Our target is an XRE family transcriptional regulator from Pseudomonadota, possibly a single domain of it. The site is mostly helical, a mix of basic and polar side chains with a little hydrophobic surface.

Target sequence: MADMTEEIMQTEEQRRAFGQRLKALRNQQRRTQKEVAGLIGLQLSQYNKYESGMHIPPADKLIQLAELFTTSIDYLLLGSSDEQLPLSNTRLIERLKALEECQLEEQETVIKLIDAVIMKSRVESAMRPVEQEKGS

Our starting binder, 75 residues long: SLTEEQRAYLRQRARKLKDDFESDPEYGELFAEYVSYDEVFEGLVRYFKETGDVDEAADQQLSYLMERMEELRAQ

The binder meets the site with helix 4 and with the stretch from late helix 1 into helix 2. All structures and binding outcomes here are computational predictions, not measurements. Each variant is made from the baseline, the best design so far, and compared with it.

## M66V

We begin on binder helix 4, where M66 lies against target S45, N48 and K49. With valine there, the modelled interface improves. V66 keeps those neighbors and adds target M54, although binder D24 and E26 each lose a hydrogen bond to target S45. A compact, branched side chain may fit more neatly. We keep it.

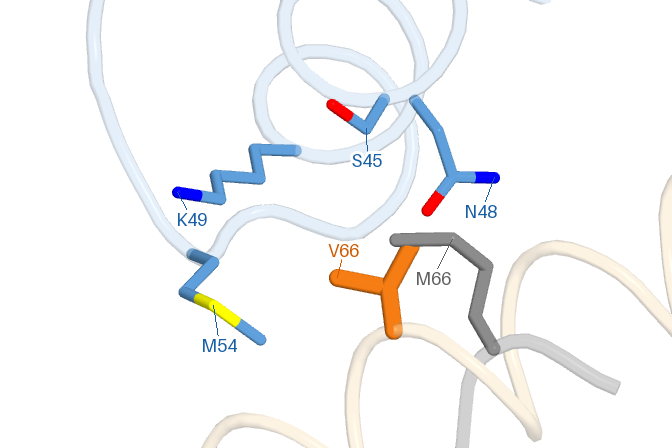
M66V beside target S45, N48, K49 and M54, with the old side chain gray, the new one orange and the target's residues blue. Throughout, dashed lines are the polar contacts of just the one model drawn; only those that persist from model to model count as bonds in the text.

## F21H

Binder F21, in helix 1, rests on target S45. Histidine comes out far behind in the prediction, with no reliable placement of the binder. The more polar ring may weaken packing here or within the binder.

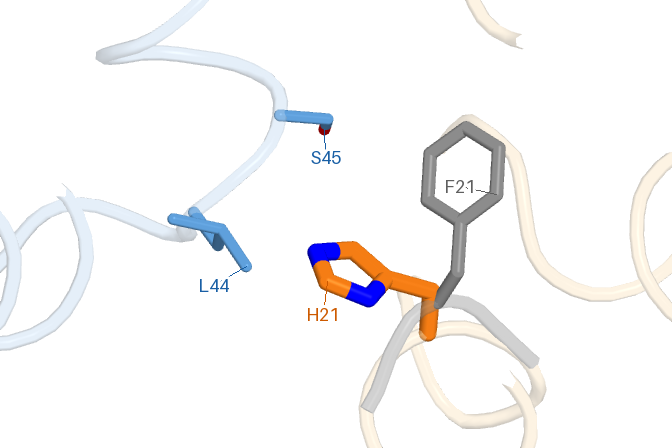
F21H, overlaid on the earlier design's pose, with target L44 and S45.

## E56R

On helix 4, binder E56 forms a salt bridge with target K23. Swapping in arginine is expected to reduce affinity sharply. The binding mode becomes uncertain, plausibly because attraction has turned into repulsion.

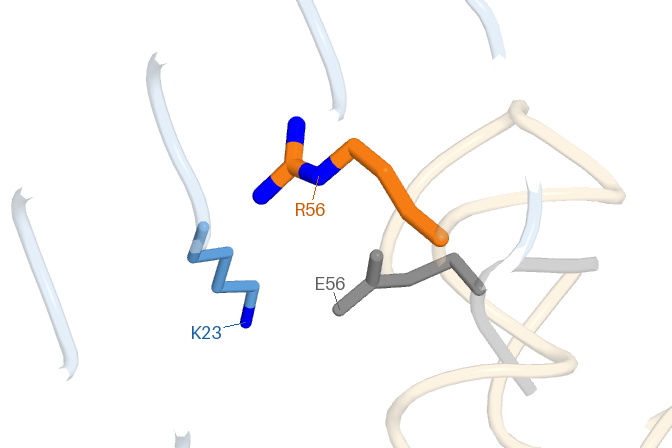
E56R with target K23.

## E67R

Further along that helix, E67 just grazes target M54. Arginine here brings a predicted gain. It brushes target S52 and M54, and binder D24 regains its hydrogen bond to the target S45 backbone. Such light contacts leave the cause unclear. R67 joins the baseline.

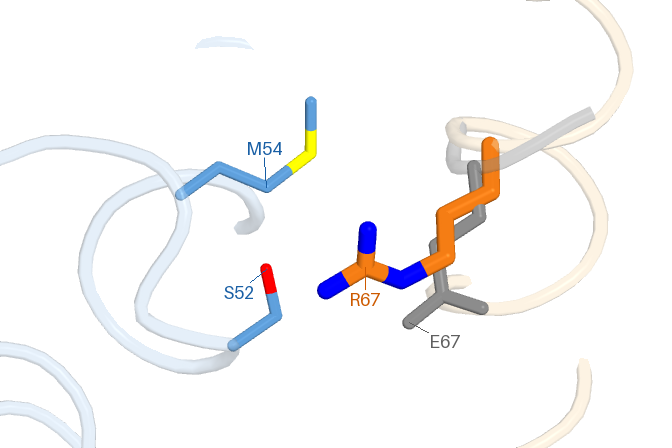
E67R near target S52 and M54.

## D20N

Back in helix 1, D20 leans on target K34 and forms a salt bridge with it. The asparagine variant is predicted to bind worse. N20 hydrogen-bonds to that lysine, but the salt bridge goes, as do D24's bond to the target S45 backbone and V66's contact with target N48. The charge probably matters.

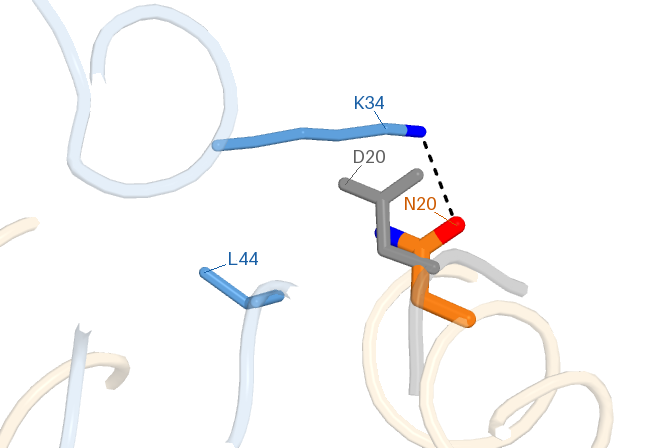
D20N with target K34 and L44.

## D24M and Y27V

Binder D24, in the loop, hydrogen-bonds to target S45 through that serine's side chain and backbone. Y27, in helix 2, covers target S45 and K49 and hydrogen-bonds to the lysine. With methionine and valine in their places, the modelled interface deteriorates badly, and no dependable pose emerges. Neither new side chain can make those bonds, but we cannot apportion the damage.

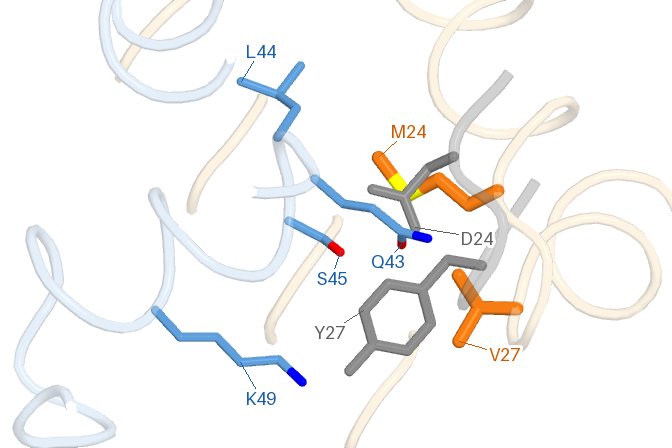
D24M and Y27V with target Q43, L44, S45 and K49.

## V66L

Now leucine replaces binder V66, which sits against target N48 and K49. The predicted loss is large, and the binder's position becomes doubtful. Length alone is a poor explanation, since methionine was tolerated. Perhaps leucine's fork, further out than valine's, collides where flexible methionine could bend away.

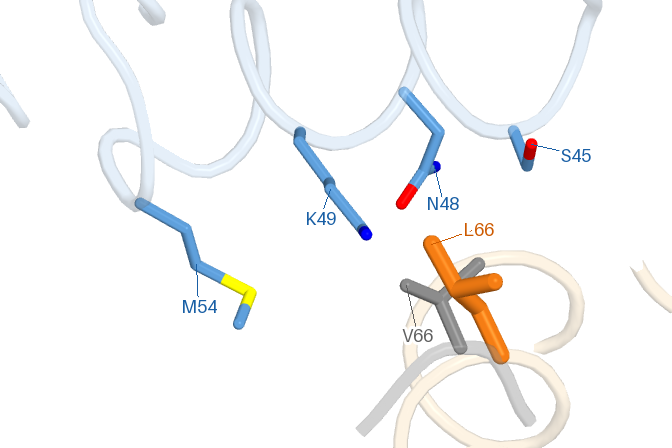
V66L with target S45, N48, K49 and M54.

## D24H

Here D24, the loop's hydrogen-bond partner for target S45, changes alone, to histidine. This variant is predicted to bind far worse and has no trustworthy pose. Both replacements tried here suggest that the spot favors a small, charged acceptor.

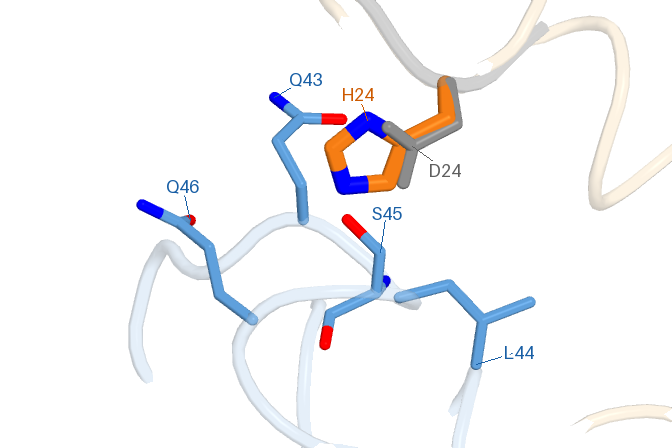
D24H, superposed on the earlier design's pose, with target Q43, L44, S45 and Q46.

## S63L

Binder S63, on helix 4, hydrogen-bonds to target N48. Leucine comes out behind in the prediction. It reaches target S52 but gives up the bond, so the hydroxyl seems worth more than the added packing.

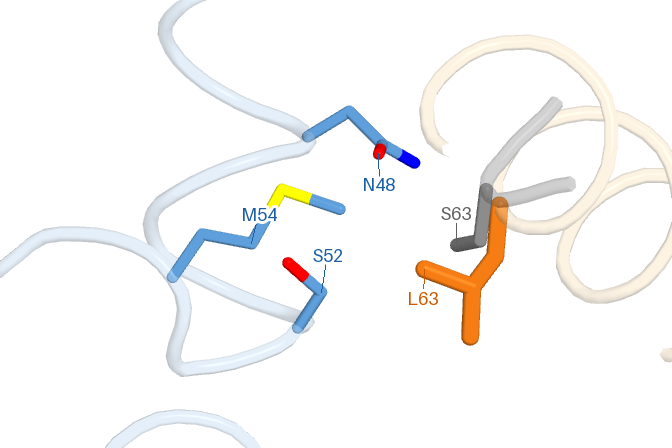
S63L with target N48, S52 and M54.

## Y9A and S63T

This time S63, still bonded to target N48, becomes threonine, while Y9, a helix 1 residue with no regular target partner, becomes alanine. The pair is expected to enhance affinity. T63 holds the bond and also touches target S52, and A9 stays off the interface. Having both a hydroxyl and a methyl may help, though neither edit is tested alone. Both go forward.

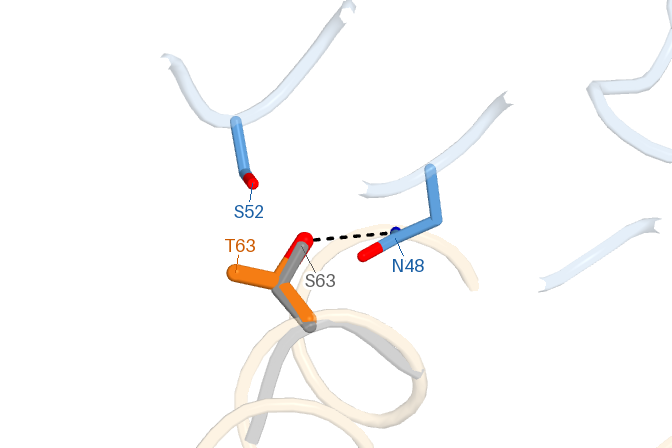
S63T with target N48 and S52.

## D59E and E70R

On helix 4, D59 forms a salt bridge with target R26, close to the like-charged target E51, and E70 forms one with target K49. Lengthening the first and reversing the charge of the second gives a heavy predicted loss, with no credible docking. R70 may repel the lysine, or E59 may fit poorly beside E51; we cannot separate the two.

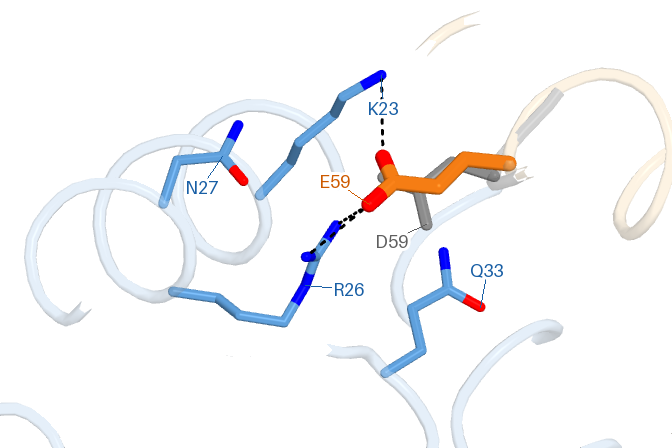
D59E with target K23, R26, N27 and Q33.

## S23K and A58V

Neither binder S23, in helix 1, nor A58, in helix 4, holds a consistent target contact in the baseline. With lysine and valine, the design comes out ahead in the prediction. The new residues have no lasting contacts either, but binder D59 gains a hydrogen bond to target Q33, and binder L62 now rests against that glutamine. The effect may be indirect. We keep both.

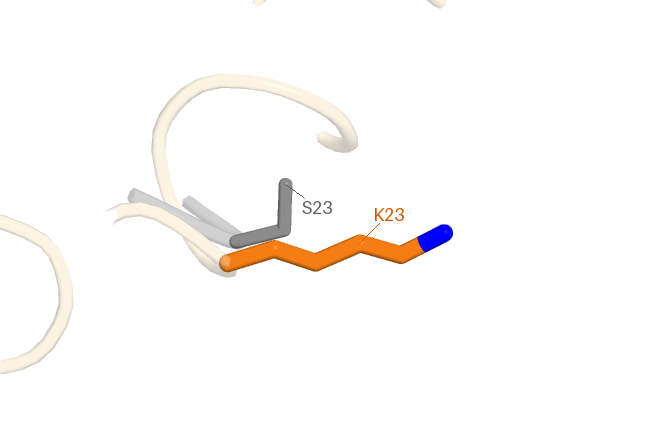
S23K, with no target residue near enough to draw.

## E56H and L62Y

Binder E56 pairs with target K23, while L62 nestles against target Q33, L44 and N48. With histidine and tyrosine there, the modelled interface deteriorates severely, leaving the binder without a convincing position. Losing the acid would fit what we saw with E56R, though the bulky tyrosine could also be responsible.

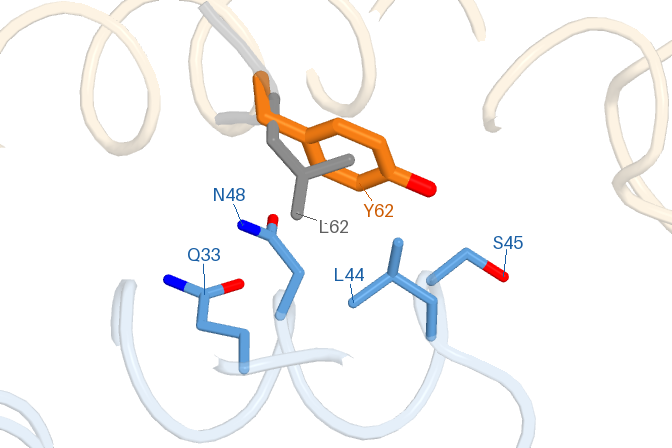
L62Y with target Q33, L44, S45 and N48.

## Y47F

Binder Y47, in helix 3, makes no sustained contact with the target. Removing its hydroxyl leaves predicted binding essentially unchanged. F47 also stays clear, consistent with a position outside the interface. The baseline retains tyrosine.

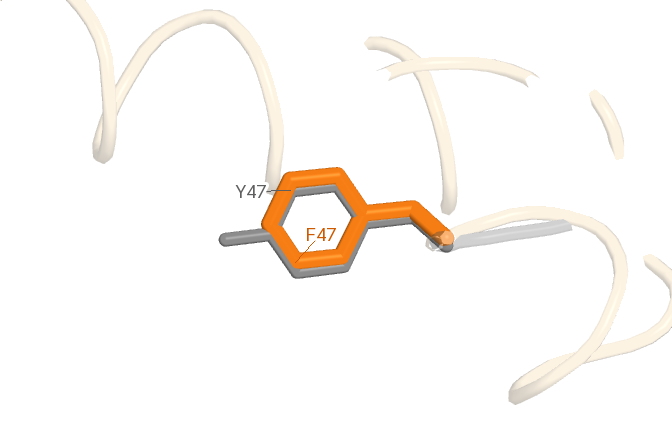
Y47F, with no target residue within drawing range.

## K16S

Binder K16, in helix 1, only skims target K34. The serine variant is predicted to bind better. S16 remains a marginal contact, binder D20 picks up target L44, and R67 loses a hydrogen bond it had to the target S52 backbone. Removing a positive charge near a lysine may ease repulsion. We carry S16 forward.

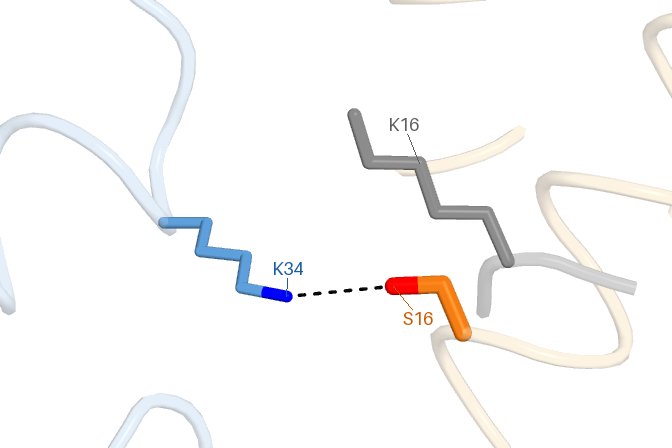
K16S near target K34.

## R15E, Y34H, L62I and R73K

Of these binder residues, only L62 has persistent contacts, with target Q33 and L44. R15, Y34 and R73 lie in helices 1, 2 and 4. Together the edits yield a predicted gain. I62 adds target N48, while the others remain unengaged. Isoleucine's shape may help, as may the lower positive charge, but no edit can be credited alone. All are kept.

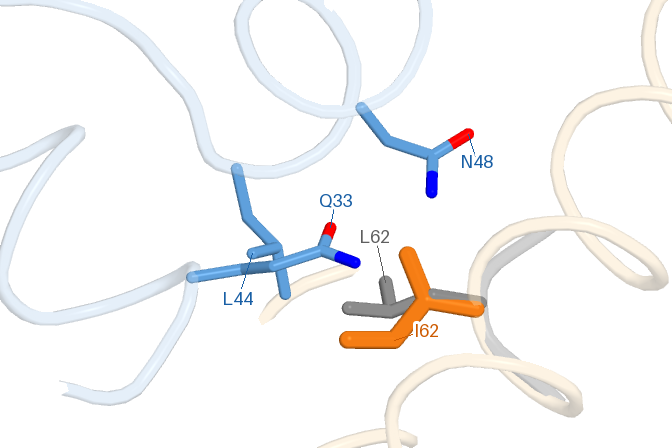
L62I with target Q33, L44 and N48.

## What the predictions favor

That variant is the best overall. It is predicted to bind far better than the start, with a confidently modelled interface.

Its sequence: SLTEEQRAALRQRAESLKDDFEKDPEYGELFAEHVSYDEVFEGLVRYFKETGDVDEAVDQQITYLVRRMEELKAQ

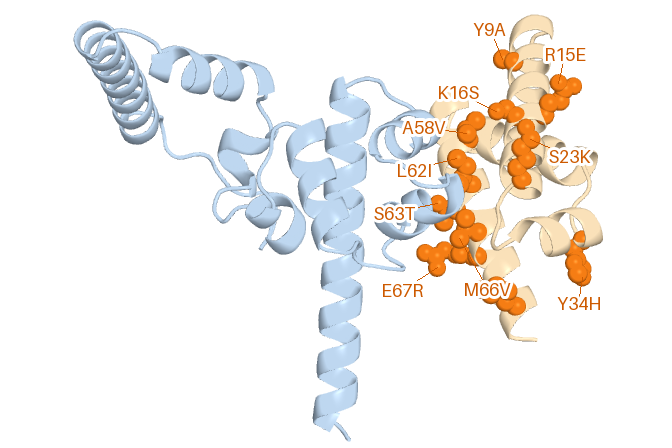
The whole final complex, target pale blue and binder pale orange, with side chains that differ from the start as orange spheres.

So what does this target want? The predictions favor acids facing its basic residues: binder D20 at target K34, E56 at K23, D59 at R26, and E26 and E70 at K49. The evidence is most direct for D20 and E56.

Between these charges, they favor compact, branched side chains on binder helix 4: I62 against target Q33, L44 and N48, and V66 against target S45, N48 and K49. Binder position 63 appears to need a small hydroxyl-bearing residue for target N48. In and around the loop, the favored design keeps binder F21, with D24 bonded to target S45, P25 against target Q43, and Y27 across target S45 and K49.

Avoid neutralizing or reversing the paired acids, placing histidine at binder 21 or 24, or using leucine at 63 or 66. Treat tyrosine at 62 with caution, although it appears only alongside another edit. At this site, the predictions favor matched charges, preserved hydrogen bonds and a close fit over added bulk.